# Side-chain variants of a minibinder against MGME1

The target was human mitochondrial genome maintenance exonuclease 1 (MGME1, UniProt Q9BQP7).

Target sequence: VPQNWFPIFNPERSDKPNASDPSVPLKIPLQRNVIPSVTRVLQQTMTKQQVFLLERWKQRMILELGEDGFKEYTSNVFLQGKRFHEALESILSPQETLKERDENLLKSGYIESVQHILKDVSGVRALESAVQHETLNYIGLLDCVAEYQGKLCVIDWKTSEKPKPFIQSTFDNPLQVVAYMGAMNHDTNYSFQVQCGLIVVAYKDGSPAHPHFMDAELCSQYWTKWLLRLEEYTEKKKNQ

Starting binder sequence: SERIKRLEELAKEILRLVEELEKITDDPFVLKFLDMAELLAQYALDAAKRGDLEAAEQGLKFAIEYLEWAVDEVKKLGVSPEEIERLIRKLEEAIRELEELLK

A model of the two together, with the target as the first chain:
Amino acid sequence: VPQNWFPIFNPERSDKPNASDPSVPLKIPLQRNVIPSVTRVLQQTMTKQQVFLLERWKQRMILELGEDGFKEYTSNVFLQGKRFHEALESILSPQETLKERDENLLKSGYIESVQHILKDVSGVRALESAVQHETLNYIGLLDCVAEYQGKLCVIDWKTSEKPKPFIQSTFDNPLQVVAYMGAMNHDTNYSFQVQCGLIVVAYKDGSPAHPHFMDAELCSQYWTKWLLRLEEYTEKKKNQ
Amino acid sequence: SERIKRLEELAKEILRLVEELEKITDDPFVLKFLDMAELLAQYALDAAKRGDLEAAEQGLKFAIEYLEWAVDEVKKLGVSPEEIERLIRKLEEAIRELEELLK
Repeated sequence: VPQNWFPIFNPERSDKPNASDPSVPLKIPLQRNVIPSVTRVLQQTMTKQQVFLLERWKQRMILELGEDGFKEYTSNVFLQGKRFHEALESILSPQETLKERDENLLKSGYIESVQHILKDVSGVRALESAVQHETLNYIGLLDCVAEYQGKLCVIDWKTSEKPKPFIQSTFDNPLQVVAYMGAMNHDTNYSFQVQCGLIVVAYKDGSPAHPHFMDAELCSQYWTKWLLRLEEYTEKKKNQ
Repeated sequence: SERIKRLEELAKEILRLVEELEKITDDPFVLKFLDMAELLAQYALDAAKRGDLEAAEQGLKFAIEYLEWAVDEVKKLGVSPEEIERLIRKLEEAIRELEELLK
């Protein structure tokens, strides 16, 4: 149980926006500051076992590709993920026209992979938007807030070269989602809250993406785990 | 012992280098390597404090590898070339210290 518990949901906020529909999704700019990001907290609190597995995987890849080959592979994976997120933001933005879209950005196995998921996504409220939890002192950049099959979700898009059919296979991804959700629900830049999450794992070969839906109860369970990771991070930085 | 103290001081120097590089760039790819270098240097520092020489040495080796990658990527960005050259010299000193410790 975390020592400094804080609620993920805000009872003073509605999960229903004002009667007027917003015409443009929110995009709060990410500002440089000294408080840690969600991804930094999670990376800096990896277990010894996680670090060992990552290093073992790295060494195997270096044996296979050579050091320079592995560096190029790693750079390409990062670029593919960046392009995937840019493509999704473009696809989901109501203000973009076909002329404004880079056709190469849309030519991706990952984009093909998520087509069946996108058919169920509507009511986009935020895209690539900053969140800050001023009380717990962390910041993040969420991918998307939209309805999925009628439920308003914080949606996180992930690329993977290996199938992840179960939420347990996504490691820290559920913690990332709930950290964004908790921050958004208490961030003064947002007037509404979200109680559900969705992790979408897309595949390079275009195979159907796996959605991992998180209802409010599951989000609350992962929120407790996130608070523990944030406490661990804070204690590590006090002790240097 | 003296070896443990040297490993501890090397871990602290690597952490200082990470901090200095973070001031030069906010490029997300570079920051990913710097975060890993920080994690591994902190792991090594903790290992040195408990007397685990082997864990400390391994953590430092991995941390330096990520720091070298970060420096290579910052060089490609072309920002702050004088500061990068200074940090390269400090990194080379850290590498030499680790090599001496691994003898």

All structures and outcomes here reflect how a prediction model saw the interface, and none was measured in the laboratory.

## Step 1. L39N and F62M

Together, L39N and F62M gave weaker predicted binding than the starting design, which remained the reference. In that design, binder Leu39 on helix 2 rested against target Gln44 and Met46, and binder Phe62 on helix 3 lay against target Glu55. The model could not place the variant reliably. Losing either the nonpolar leucine or the aromatic ring may have been responsible.

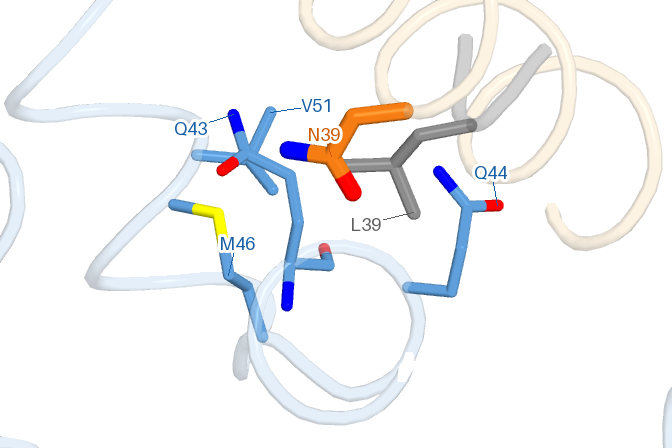
L39N near target Gln43, Gln44 and Met46, with the old side chain in gray, the new one in orange and target residues in blue. Each close-up shows one of several predicted models, with close polar atoms joined by dashes; the text counts only contacts that most of the models share.

## Step 2. F62W and D72E

The helix 3 mutations F62W and D72E were expected to enhance affinity greatly, and both entered the reference. Binder Trp62 kept the contact with target Glu55 and also reached target Phe52, while binder Glu72 preserved the salt bridge that aspartate had made with target Lys71. The larger ring offered a plausible explanation, although the longer acid may also have contributed.

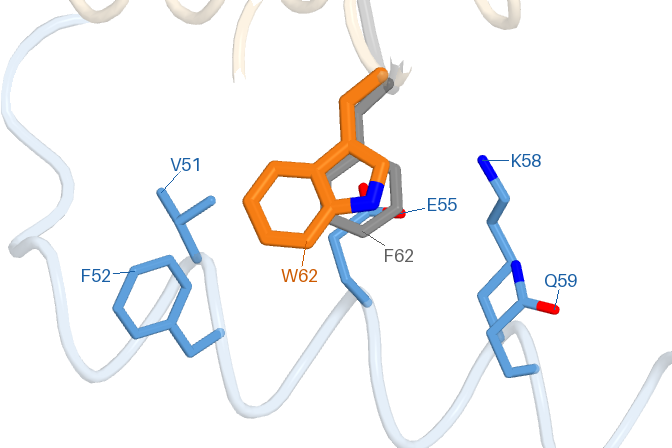
F62W beside target Val51, Phe52, Glu55 and Lys58.

## Step 3. M36L and E72D

With M36L and E72D, the design came out far behind in the prediction. In the reference, binder Met36 on helix 2 touched target Gln43 and Leu54, and binder Glu72 paired with target Lys71. No dependable arrangement emerged for the variant. Branched leucine may have fitted less well than flexible methionine, but its effect could not be separated from that of shortening the acid.

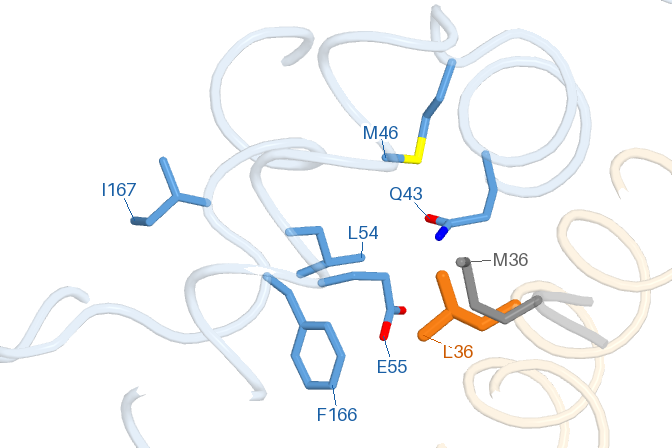
M36L among target Gln43, Met46 and Leu54.

## Step 4. F29L

F29L made the design much less likely to bind, by the model. Binder Phe29, on helix 2, had nestled against Thr74, Ser75 and Phe78 on a target helix, and with leucine the binder's position became uncertain. Since leucine is also hydrophobic, this patch probably depended on the size or flat aromatic face of phenylalanine.

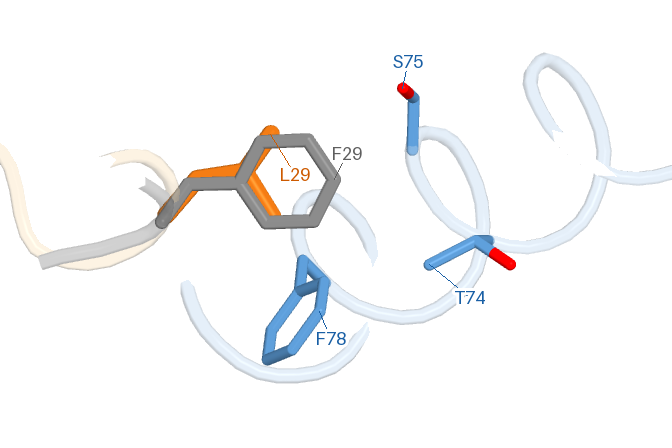
F29L facing target Thr74, Ser75 and Phe78.

## Step 5. E72K

Predicted binding was far weaker after E72K. The mutation removed the salt bridge between binder Glu72 and target Lys71, and the model did not settle on a trustworthy complex. A likely cause was that it exchanged an attraction for repulsion between neighboring lysines.

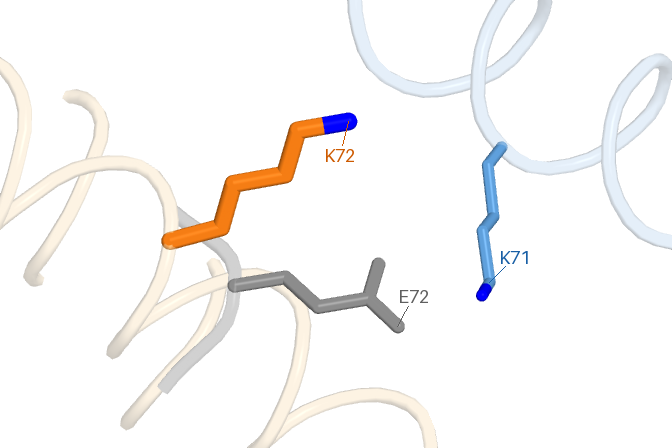
E72K opposite target Lys71.

## Step 6. Q42H

Q42H, on helix 2, was expected to reduce affinity sharply. Binder Gln42 had only grazed target Gln240, and histidine made fuller contact with it. Elsewhere, however, the interface shifted: binder Pro28, Phe29 and Met36 lost their respective contacts with target Phe78, Thr74 and Gln43, while binder Lys32, Leu40 and Tyr43 gained contacts with target Gln168, Glu55 and Val51. The new interactions apparently did not compensate for the disturbed packing.

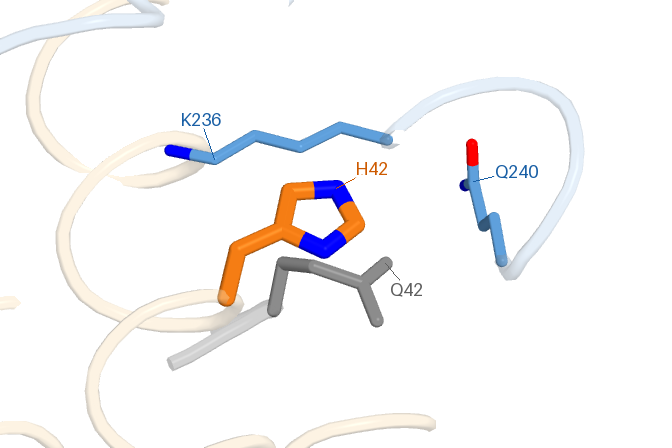
Q42H near target Lys236 and Gln240.

## Step 7. Q42E

Q42E came out ahead in the prediction and was added to the reference. Where glutamine had made only a glancing contact, binder Glu42 formed salt bridges with target Lys236 and Lys237 and a hydrogen bond with target Gln240. Glutamate and glutamine are nearly the same size, so the gain most likely came from placing a negative charge beside the lysines.

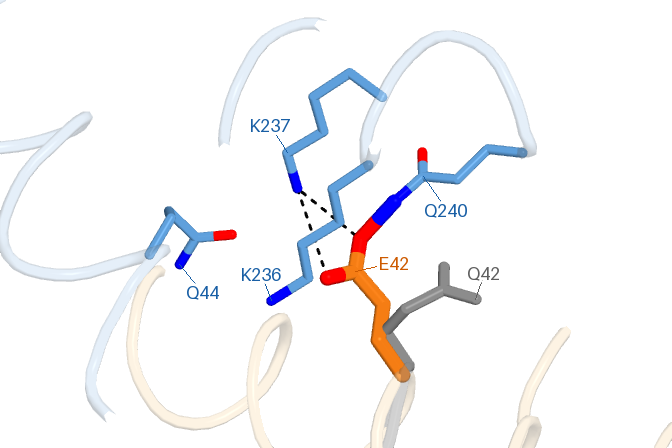
Q42E with target Gln44, Lys236, Lys237 and Gln240.

## Step 8. L39Q and A55M

Combining L39Q with A55M left predicted binding much weaker. Binder Leu39 had sat against target Gln44 and Met46, whereas binder Ala55, on helix 3, had no consistent partner. The variant's placement was too doubtful to interpret. As in step 1, a polar amide at binder position 39 was a reasonable suspect, but it was again accompanied by another mutation.

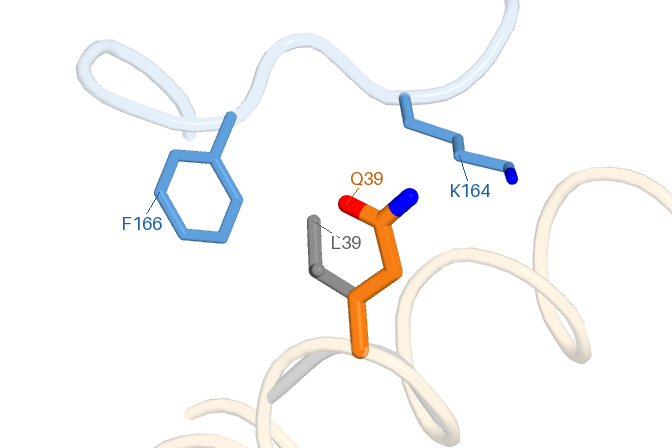
L39Q with the old binder overlaid on the new pose, near target Lys164 and Phe166.

## Step 9. L39V

L39V alone fell far behind the reference in the prediction. Binder Val39 still met target Gln44 and Met46 and added target Gln43. Binder Asp26 gained a salt bridge with target Arg32, binder Met36 reached target Met46, and binder Phe33 replaced Trp69 against target Thr74. These contacts did not explain so large a setback. Valine's shorter reach and lower helix propensity were possible causes.

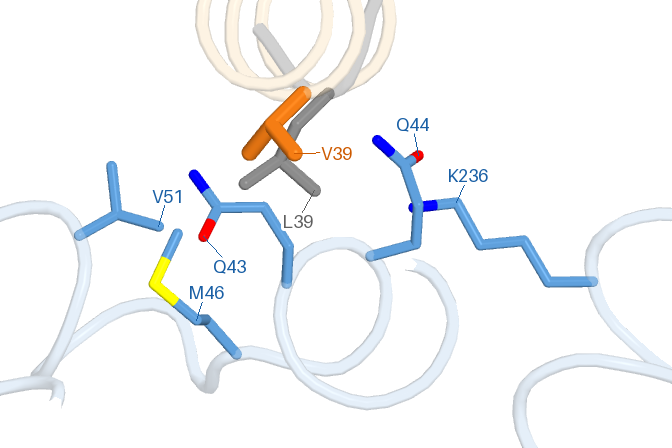
L39V beside target Gln43, Gln44 and Met46.

## Step 10. E42Q and A55H

The model judged a variant carrying E42Q and A55H much less likely to bind. Restoring glutamine removed the charge with which binder Glu42 had engaged target Lys236 and Lys237, and histidine added bulk where binder Ala55 had made no lasting contact. The resulting complex was unreliable. The outcome agreed with step 7, though the histidine could have shared the blame.

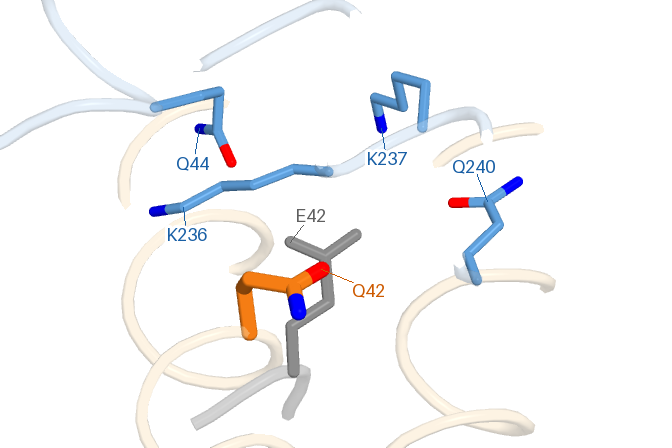
E42Q near target Lys236, Lys237 and Gln240.

## Step 11. L39M

A large reduction in affinity was expected from L39M. The fit of binder Leu39 against target Gln44 and Met46 gave way to an uncertain binding arrangement. Methionine is nonpolar and well suited to helices, so neither property seemed sufficient here. Taken with the valine result, this suggested a preference for leucine's particular length and branching.

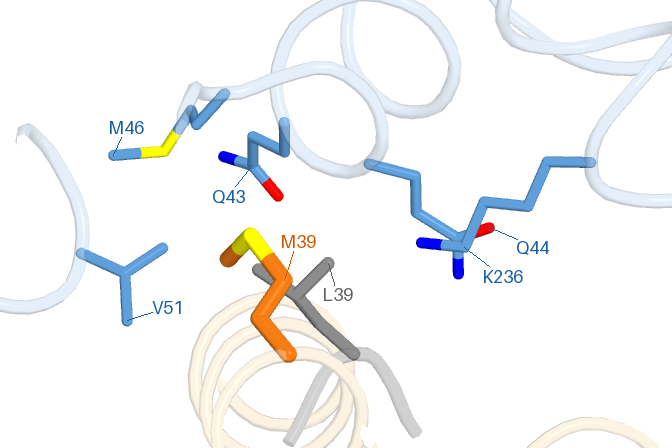
L39M among target Gln43, Gln44, Met46 and Val51.

## Step 12. A55E and G59M

A55E and G59M, a turn apart on helix 3, strengthened predicted binding and were both carried forward. Neither original residue had engaged the target consistently. The binder's new Glu55 lay along target Lys48 and formed a salt bridge with it, while binder Met59 covered target Lys48 and Phe52. Binder Trp62 gained contact with target Val51 and Phe52, and binder Glu38 with target Gln44, although binder Glu65 lost its salt bridge to target Lys58.

The pair appeared to extend the interface, and replacing glycine may also have steadied the helix. Neither mutation could be credited alone.

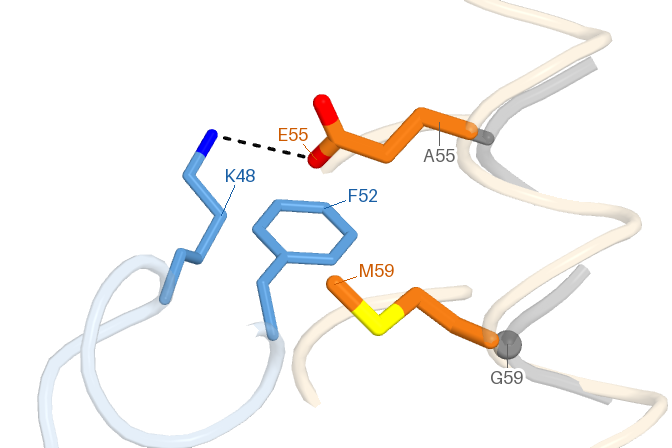
G59M and A55E beside target Lys48 and Phe52.

## Step 13. L39Q and Y66Q

L39Q paired with Y66Q made binding far less likely, by the model. Binder Tyr66, on helix 3, had leaned against target Glu55 and Lys58 and hydrogen-bonded to both, while binder Leu39 adjoined target Gln44 and Met46. The variant could not be positioned with confidence. Glutamine can form hydrogen bonds but offers less nonpolar surface than either residue, so packing may have suffered at either site.

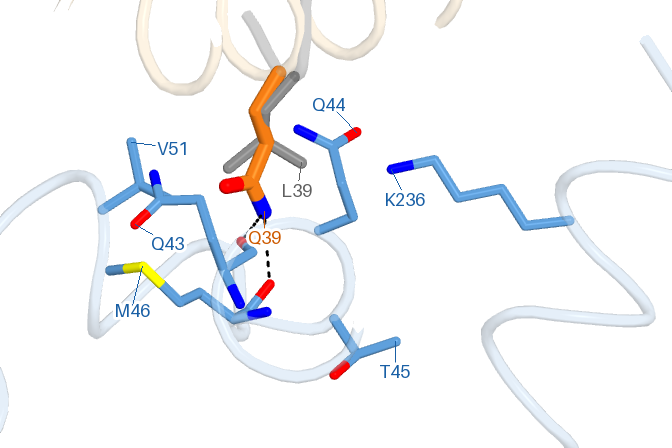
L39Q near target Gln43, Gln44, Thr45 and Met46.

## Step 14. W62R and E72Y

W62R and E72Y together were expected to reduce affinity, and the reference was retained. Binder Arg62 formed a salt bridge with target Glu55 but gave up tryptophan's contacts with target Val51 and Phe52. Binder Tyr72 rested against target Lys71 without the former charge pairing.

Binder Glu65 regained its salt bridge with target Lys58, while binder Tyr66 lost its hydrogen bond to that residue. Binder Asp35 also lost a backbone hydrogen bond with target Gln43, and binder Glu42 its packing against target Lys236. The added salt bridges seemingly did not offset these losses, though the cost could not be assigned to one mutation.

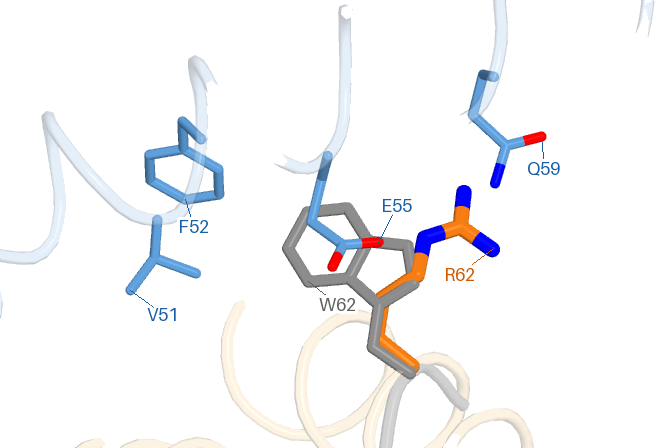
W62R facing target Val51, Phe52 and Glu55.

## The final design and the target's preferences

The best design was the reference from step 12, carrying Q42E, A55E, G59M, F62W and D72E. Its predicted binding was far stronger than that of the starting design, and its interface was modelled with confidence.

Final binder sequence: SERIKRLEELAKEILRLVEELEKITDDPFVLKFLDMAELLAEYALDAAKRGDLEEAEQMLKWAIEYLEWAVEEVKKLGVSPEEIERLIRKLEEAIRELEELLK

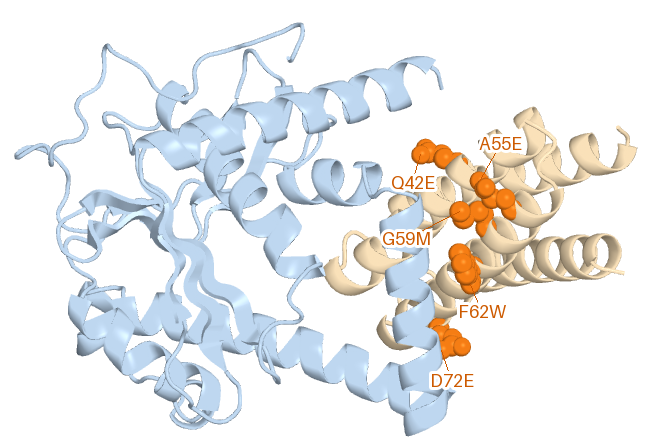
The whole final complex, with the target in pale blue, the binder in pale orange and side chains that differ from the start as orange spheres.

On binder helix 2, the predictions favored an aromatic Phe29 against target Thr74, Ser75 and Phe78, and leucine at position 39 against target Gln44 and Met46. On helix 3, they favored large side chains: Met59 and Trp62 around target Phe52, and Tyr66 beside target Glu55 and Lys58. Support for these three, and for binder Met36, came only from paired mutations.

Around this packing, the predictions favored acids facing the target's lysines: binder Glu42 at Lys236 and Lys237, binder Glu55 at Lys48, and binder Glu72 at Lys71. Binder Asp35 and Glu38 likewise paired with target Arg40, and binder Trp69 lay over target Phe70, Lys71 and Thr74, but these positions were never varied.

By the model, the clearest binder substitutions to avoid were lysine at position 72, histidine at 42, leucine at 29, and valine or methionine at 39. Every variant with a polar amide at 39 also fell behind. The target appeared to require complementary charge at its basic patches and closely matched shape at its nonpolar ones.